# Designing a minibinder against a Bacteroidota reductase

Target sequence: MRKLIIQEWLSIDGYAADEKGSTDFFGSNEMNVDSDQDILEGMDSIDTILLGASTYKLFVEFWPTPQAEKEIIANHLNETPKIVFSNSLVKVGWGKWDNAKLQNGDAVDEVKKLKQQNGKNMVLWGSLSLSKSLLKANLIDEIEIRTVPIILGKGLRLFGESEQIEFETVATKTYKSGMTFVKYRLKHSQTSP

Starting binder sequence: MSLSFWFLLIFMYDRLRYLYEENGMSPEEVFEILKEILRKTGVSEEDYEFLLKIFERLLEELS

The two are predicted to dock like this:
């Protein structure tokens, strides 16, 4: 069964950015090297990257370019097929890899179809609104949370208003930077056909 | 620039878009906030200039 995994970085109190949109509390680029290594090691189990329009617009300016060649994850990221969910974009590309597809319409409906197909797992990167919609539709199988040890008090939340959803903890790790990693699995995902 | 760092930039961009579209902040104000945030990230001068070009283009698309 294909799983849908989201990967997120948050403060202790669940914010991805402070009230002004600043992310300086997540530290420098070097602070995050260990997490990229973990993500890289998991990518052999991933055959599809799901992106929202904003994530695509930012990623496509960097990852398929020479500027990204030094990054350990660049080859896997560029080679992995991508689906971009947008109703406003008219076409998408990915440099020389030509493996990004534009999907119009309701992302929830399309993800339901994707999960019924044979294949490896899928990962959603970087879209809070898409993550919220898919979580509300009970389509997220695993959540990987990397927590920076700070309380922000205000900011952009990953989890907004929702019904209570139970997960089980399946893995934990502490990075040298002081970040913690927890992997959660949806508690009843194995009982769904 | 690591994948983790790009996640942070995505959230920054989404918030800046919100400030522009929903709070009526001017493009100039948004761009100054962007520059302040990027300076605090500690990226190299080359990466800073690269990021500024990307975000300037993206913000122009909003107007």
């Amino acid at each position: 069964m294909r799983k849908l995994i989201i990967q997120e970085w948050l403060s202790i109190d669940g914010y991805a950015a402070d009230e002004k949109g600043s992310t300086d509390f997540f530290g420098s680029n070097e602070m995050n090297v260990d997490s990229d290594q973990d993500i890289l090691e998991g990518m052999d189990s991933i055959d599809t990257i799901l992106l929202g329009a904003s994530t695509y617009k930012l990623f496509v300016e960097f990852w398929p370019t020479p500027q990204a060649e030094k990054e350990i994850i660049a080859n896997h990221l560029n080679e992995t097929p991508k689906i971009v969910f947008s109703n406003s974009l008219v076409k998408v590309g990915w440099g020389k890899w030509d493996n990004a597809k534009l999907q119009n319409g309701d992302a929830v409906d399309e993800v339901k179809k994707l999960k019924q197909q044979n294949g490896k797992n899928m990962v959603l990167w970087g879209s809070l609104s898409l993550s919220k919609s898919l979580l509300k539709a009970n389509l997220i199988d695993e959540i990987e949370i990397r927590t920076v040890p700070i309380i922000l008090g205000k900011g952009l939340r990953l989890f907004g208003e929702s019904e209570q959803i139970e997960f089980e903890t399946v893995a934990t790790k502490t990075y040298k930077s002081g970040m913690t990693f927890v992997k959660y699995r949806l508690k009843h995902s194995q009982t769904s056909p | 620039m690591s994948l983790s760092f790009w996640f942070l930039l995505i959230f920054m961009y989404d918030r800046l878009r919100y400030l522009y579209e929903e709070n009526g902040m001017s493009p100039e104000e948004v761009f100054e906030i962007l520059k302040e945030i990027l300076r605090k990230t500690g990226v190299s001068e080359e990466d800073y200039e690269f990021l500024l070009k990307i975000f300037e283009r993206l913000l122009e698309e909003l107007s």

Every structure and every effect on binding here is a computer prediction, not a measurement.

## The binder's first helix

Do S to T at position 4 and F to M at position 7 make this binder stickier to the target? Yes, it is predicted to be stickier, and this design becomes the template for further mutations. Binder T4 still rests against target W9 and N32 and hydrogen-bonds to D36, though the bond to S35 goes. Binder M7 stays on target W9 and W125, trading F59 for Q7. A flexible side chain may fit these rings better, but either mutation could be responsible.

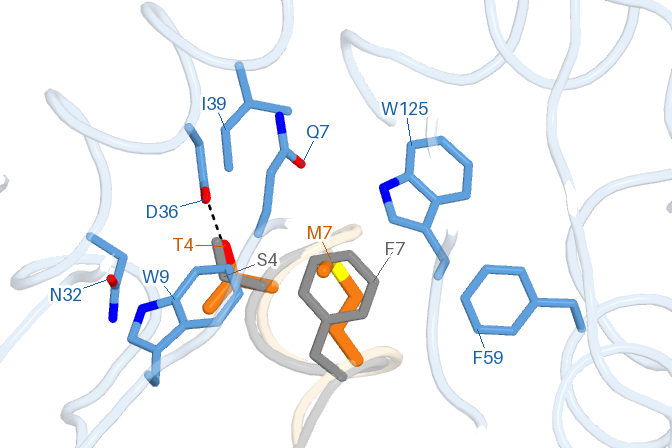
S to T at position 4 and F to M at position 7 near target W9, D36 and W125, with old side chains gray, new ones orange and target residues blue. These views use one predicted model apiece and draw its polar contacts as dashes; the text counts only contacts that most of the models share.

I'm curious: do F to I at position 11 and I to L at position 54 leave the target bound more firmly than the template does? No, less firmly in the prediction, so the template stays. Binder I11 keeps target A16 and adds W9, but gives up L128, L156 and L158. In the third helix, binder L54 adds target L58 to its contact with E61. The lost leucine contacts may outweigh those gains.

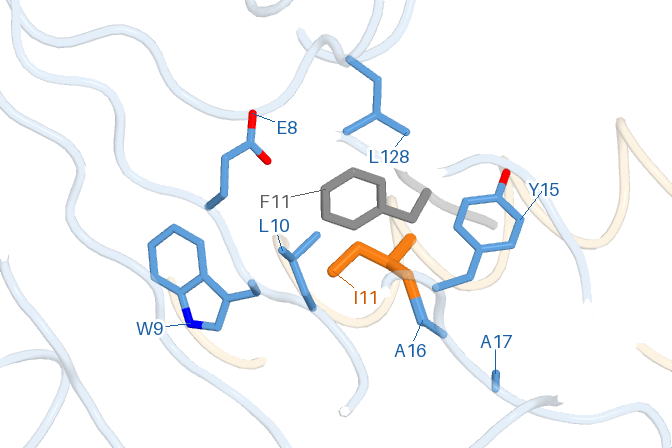
F to I at position 11, with target W9, A16 and L128.

If the binder carried S to F at position 2, F to L at 11, R to S at 15 and F to I at 50, would its binding get stronger? No, it is predicted to weaken greatly, and the set is dropped. Binder F2 settles against target N29, N32 and D36, but the other side chains shrink. Binder L11 keeps only target A16, S15 swaps contacts with E19 and G21 for a bond to the D18 backbone, and I50 loses F62. The whole binder also shifts, making blame hard to assign.

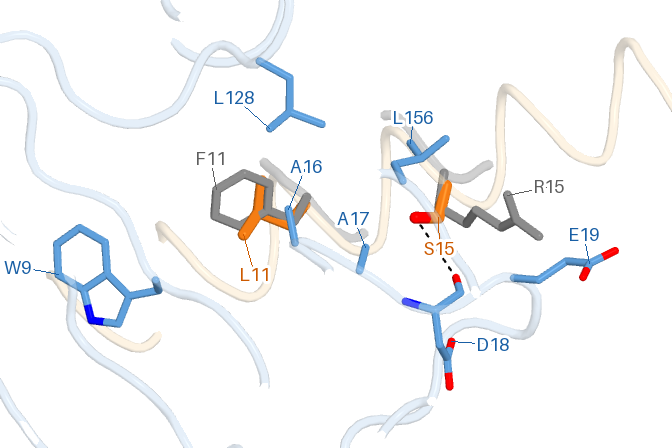
F to L at position 11 and R to S at position 15, with target A16, D18 and E19.

Tell me plainly: do L to F at position 3, F to D at 11, R to E at 15 and T to A at 41 help or harm binding? Neither, really, by prediction, and the template stands. Binder F3 reaches further into a hydrophobic pocket, adding target W9, I39 and L77, while binder A41 meets target F26. However, binder D11 and E15 bring negative charges close to target E8 and E19, respectively. Better packing and charge repulsion may cancel.

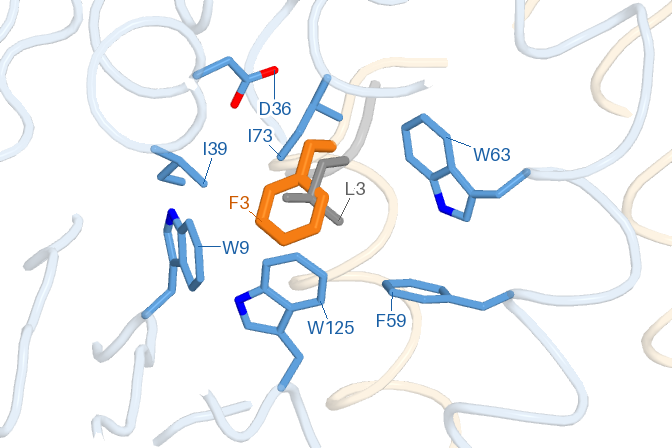
L to F at position 3, among target I39, F59, W63, I73 and W125.

Do F to V at position 11, D to P at 14 and R to M at 57 make the binder stickier? No, it is modelled as far less sticky, and none is kept. Binder V11 touches target A16 and A17 but none of the leucines that F11 reached. Binder M57 lies against target E61 yet cannot form the old salt bridge. Binder P14 hardly meets the target, and a proline within a helix may disrupt its backbone hydrogen bonding.

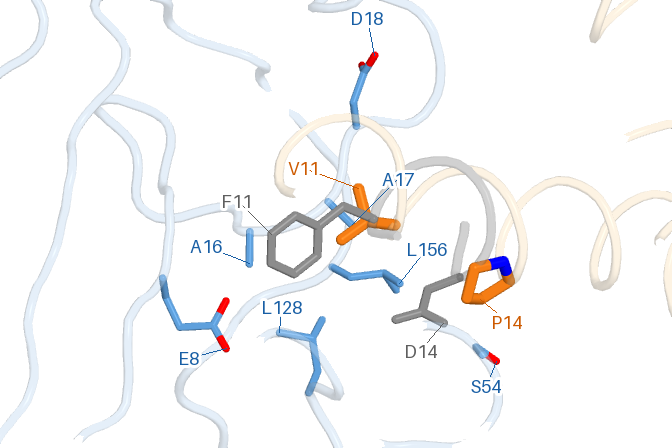
F to V at position 11 and D to P at position 14, with target A16, A17 and S54.

## Around the target's K20 loop

I wonder, do I to V at position 10, R to Y at 15 and I to R at 37 hold the target more firmly? Yes, far more firmly in the model, and this becomes the template. Binder V10 keeps target T55 and L58, exchanging G126 for S54. Binder Y15 leaves target E19 to lie against K20, while R37, from the second helix, hydrogen-bonds to the K20 backbone. An aromatic ring suits the greasy stem of a lysine, so engaging this loop from two helices may explain the gain, though no mutation is tested alone.

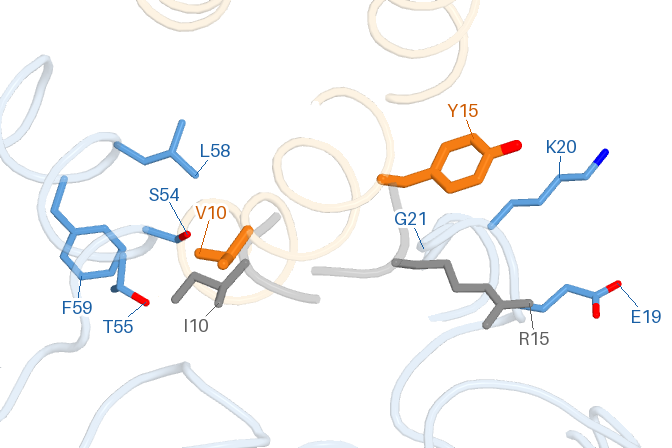
I to V at position 10 and R to Y at position 15, with target K20, T55 and L58.

With M to Y at position 1, F to M at 11, K to S at 40 and L to Q at 58, would binding get stronger? No, it is expected to weaken sharply, so the template is unchanged. Binder Y1 loses target F62, and binder M11 trades target A17 and G21 for L156. Binder S40 bonds to target D24, and binder Q58 bonds to the target's K57 backbone but lets go of target L58. The new hydrogen bonds may be poor compensation for the lost hydrophobic contacts.

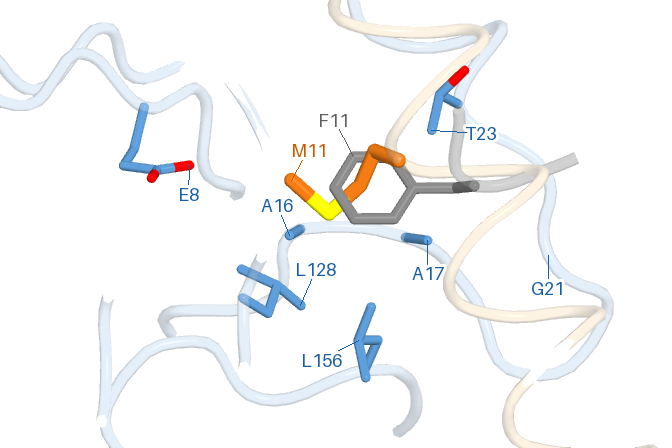
F to M at position 11, with target A16, T23, L128 and L156.

## The W125 pocket and flanking surfaces

Plainly, do L to Y at position 3, L to H at 9, Y to W at 15 and F to L at 50 help or harm? They harm predicted binding badly and are discarded. Binder Y3 hydrogen-bonds to target Q7 and W125 but loses F59, W63 and the backbone bond to D36. Binder W15 leaves target K20 for a broad patch including A16 and L156. Binder H9 finds no lasting partner, and L50 only grazes target F62 and Q67. Any of the losses could contribute.

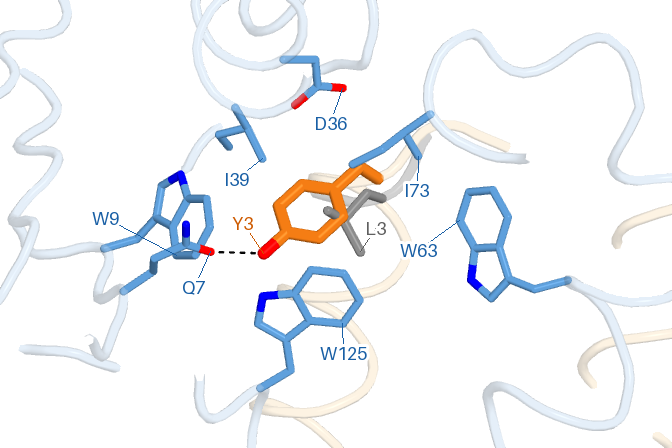
L to Y at position 3, with target Q7, I39, W63 and W125.

Do K to R at position 40 and F to V at position 55 make the binder stickier? No, the prediction is less sticky, and the template remains. Binder R40 forms a salt bridge with target D24, which K40 only brushed, but binder V55 no longer reaches target L58. Surface salt bridges compete with water and often add little, so the lost ring may matter more.

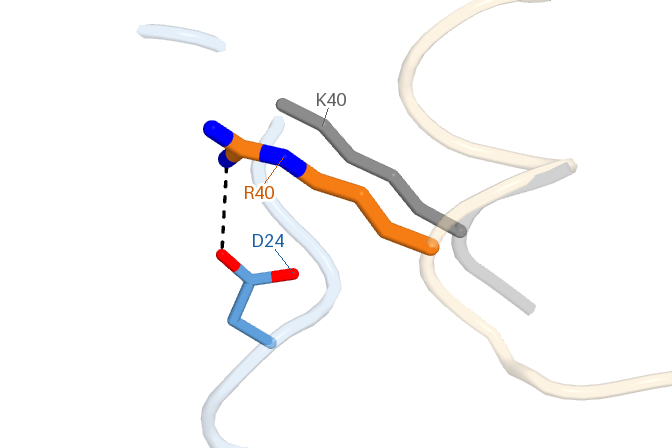
K to R at position 40, with target D24.

I'd appreciate your insight: do L to Y at position 3 and L to N at position 8 leave the target bound more firmly? No, the computed hold is far less firm, and both are dropped. Binder Y3 again bonds to target Q7 and W125 while losing F59 and the D36 backbone bond. Binder N8 makes a backbone hydrogen bond with target T23 but loses W9. Both designs with Y3 fare badly, whereas the one with F3 holds level, hinting that a hydroxyl sits poorly in this pocket. Other mutations accompany it each time.

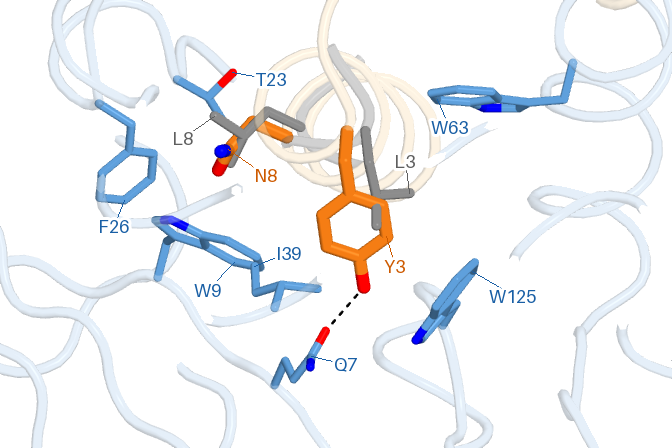
L to Y at position 3 and L to N at position 8, with target Q7, W9, T23 and W125.

## The binder's N terminus and target F26

If the binder carried S to T at position 2, L to F at 8, P to L at 27 and S to N at 63, would binding strengthen? Yes, it is predicted to, and this is the new template. Binder F8 keeps target W9 and F26 and trades T23 for A17, F25 and V148, plausibly a good home for an aromatic ring. Binder T2 leans on target N32. Binder L27 and N63 make no lasting target contact, so any effect of theirs is probably indirect.

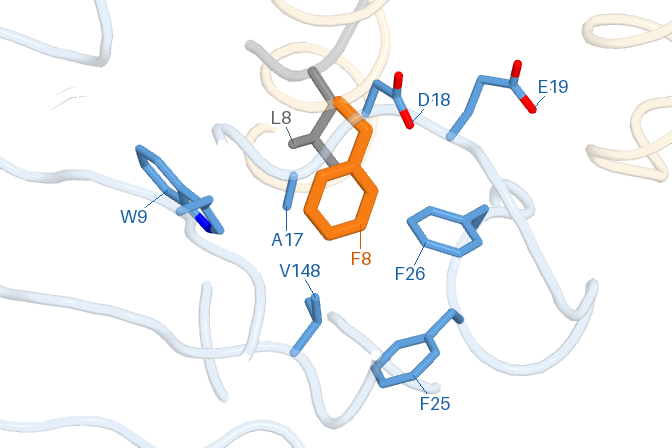
L to F at position 8, with target W9, F25, F26 and V148.

Tell me, do T to R at position 2 and F to D at position 5 help or harm? Neither, as far as the model shows, so the template stays. Binder R2 keeps target N32 and bonds to the M31 backbone. Binder D5 remains against target F26, bonds to its backbone and swaps G27 for F25. These spots seem to tolerate charge, perhaps because backbone partners are available.

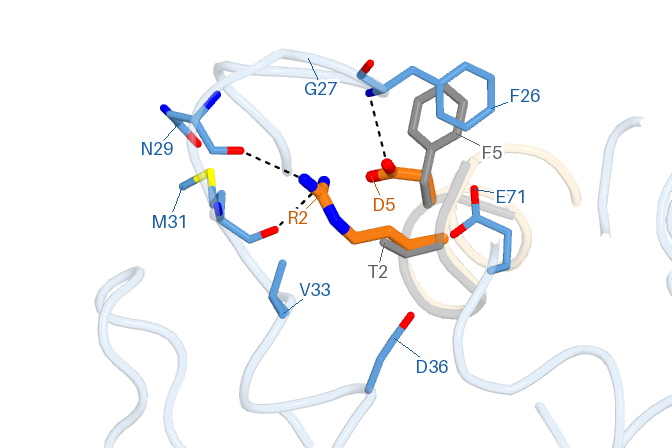
T to R at position 2 and F to D at position 5, with target F26, G27 and M31.

Do M to H at position 1, M to G at 7 and Y to D at 15 make the binder stickier? No, it is predicted to be much less sticky, and all are set aside. Binder H1 keeps its backbone bond with target E71 but loses S28 and F62. Binder G7 has no side chain to cover target W9, F59 and W125, and glycine tends to loosen a helix. Binder D15 abandons target G155 and L156, where Y15 sits in this template, and risks repulsion from D18.

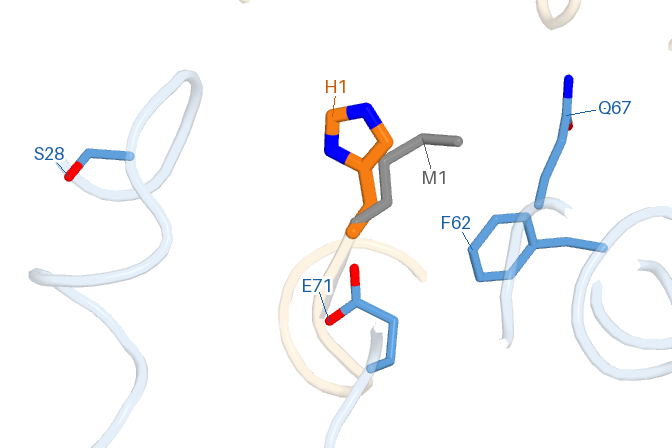
M to H at position 1, with target S28, F62 and E71.

## Around target T23, T55 and L58

I'm curious whether F to I at position 11 and I to L at position 54, tried on the present template, bind the target more firmly. Yes, more firmly by prediction, and they are carried forward. Binder L54 again adds target L58. Binder I11 touches only target T23, giving up a wide patch including W9, A16 and L128, while binder F8 gains T23. The contacts do not readily explain the improvement. This same pair did worse earlier, so its effect appears to depend on the surrounding sequence, perhaps including the bulkier F8 one turn away.

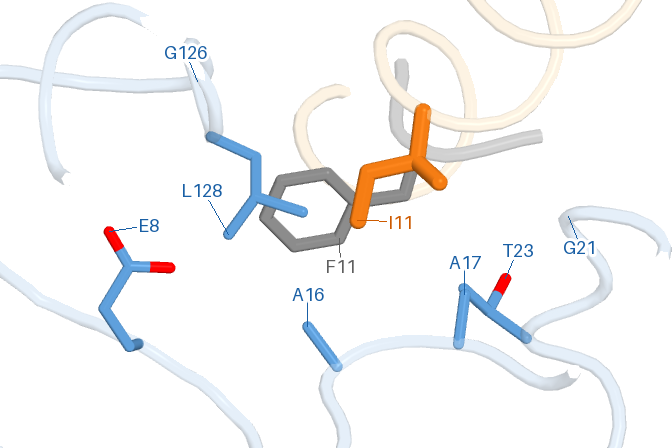
F to I at position 11, with target A16, T23 and L128.

Would L to I at position 9, V to T at 10, R to Q at 17 and R to I at 37 strengthen binding? No, it is expected to weaken, and the template holds. Binder I9 gains target L58, T10 trades G126 for F59, and Q17 only skims S54, as R17 did. Binder I37 loses target K20, including the backbone hydrogen bond. That loss, or the new hydroxyl beside hydrophobic target residues, could account for the decline.

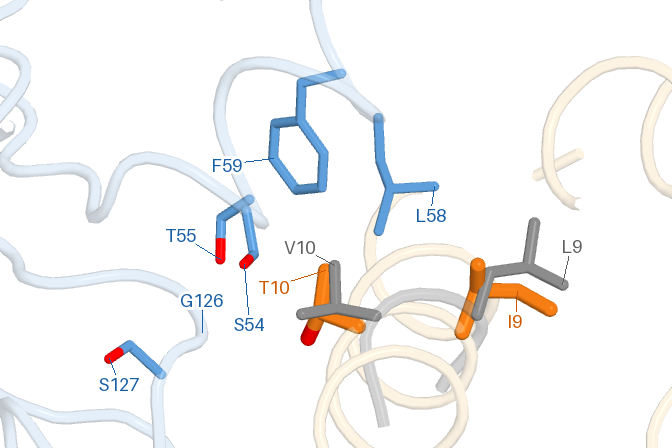
V to T at position 10 and L to I at position 9, with target T55, L58 and F59.

Put plainly, do F to W at position 8 and V to Y at position 10 help or harm? They harm modelled binding and are not kept. Binder W8 adds target G27 and N32 to the old contacts. Binder Y10 hydrogen-bonds to target E8 and the S127 backbone but leaves L58, and binder I11 loses target T23. The larger rings may crowd the helix despite their new contacts.

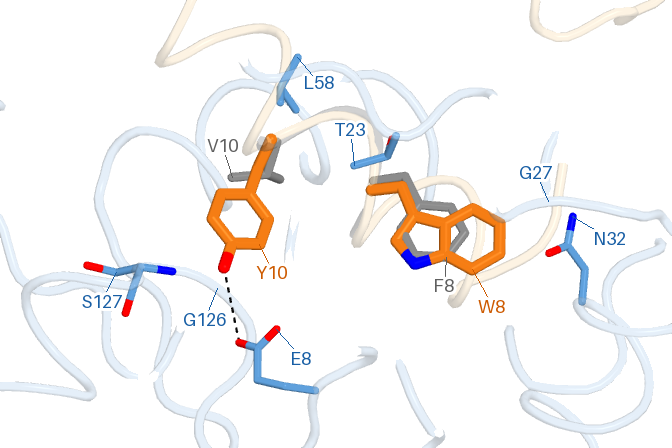
F to W at position 8 and V to Y at position 10, with target E8, T23, L58 and S127.

## What this target wants from a binder

The best design is the template that acquired I11 and L54, and it is predicted to bind far better than the starting binder, with a confidently modelled interface.

Its sequence: MTLTFWMFLVIMYDYLRYLYEENGMSLEEVFEILKERLRKTGVSEEDYEFLLKLFERLLEELN

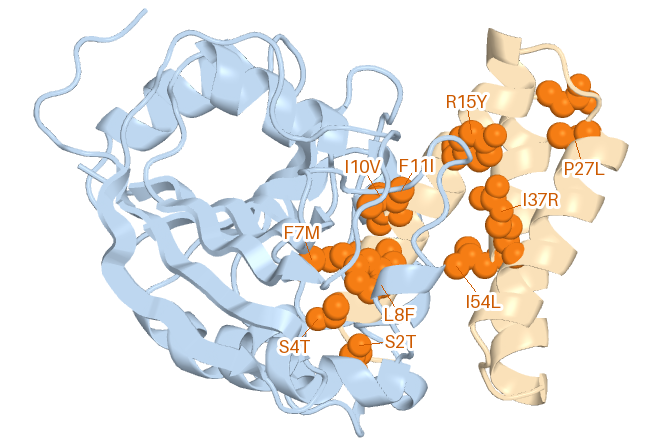
The final complex, with the target pale blue, the binder pale orange and side chains that differ from the start as orange spheres.

The predictions favor a largely hydrophobic first helix, although mutations always come in groups, so individual preferences are inferred. Binder L3 fills the pocket of target I39, F59, W63, I73 and W125, and W6, never varied, covers L58, F59, F62 and W63. Flexible M7 and aromatic F8 flank target W9, compact V10 suits T55 and L58, and small, polar T4 bonds to D36. Binder position 11 depends on context.

Beyond that core, the predictions favor binder Y15 and R37 at the target's K20 loop, hydrophobic binder residues 54, 55 and 58 over target L58, and binder R57 paired with target E61. They disfavor designs with tyrosine at binder position 3 or 10, a polar residue at 8, or glycine or proline within the first helix. Trading hydrophobic packing for an extra hydrogen bond or salt bridge generally fares poorly.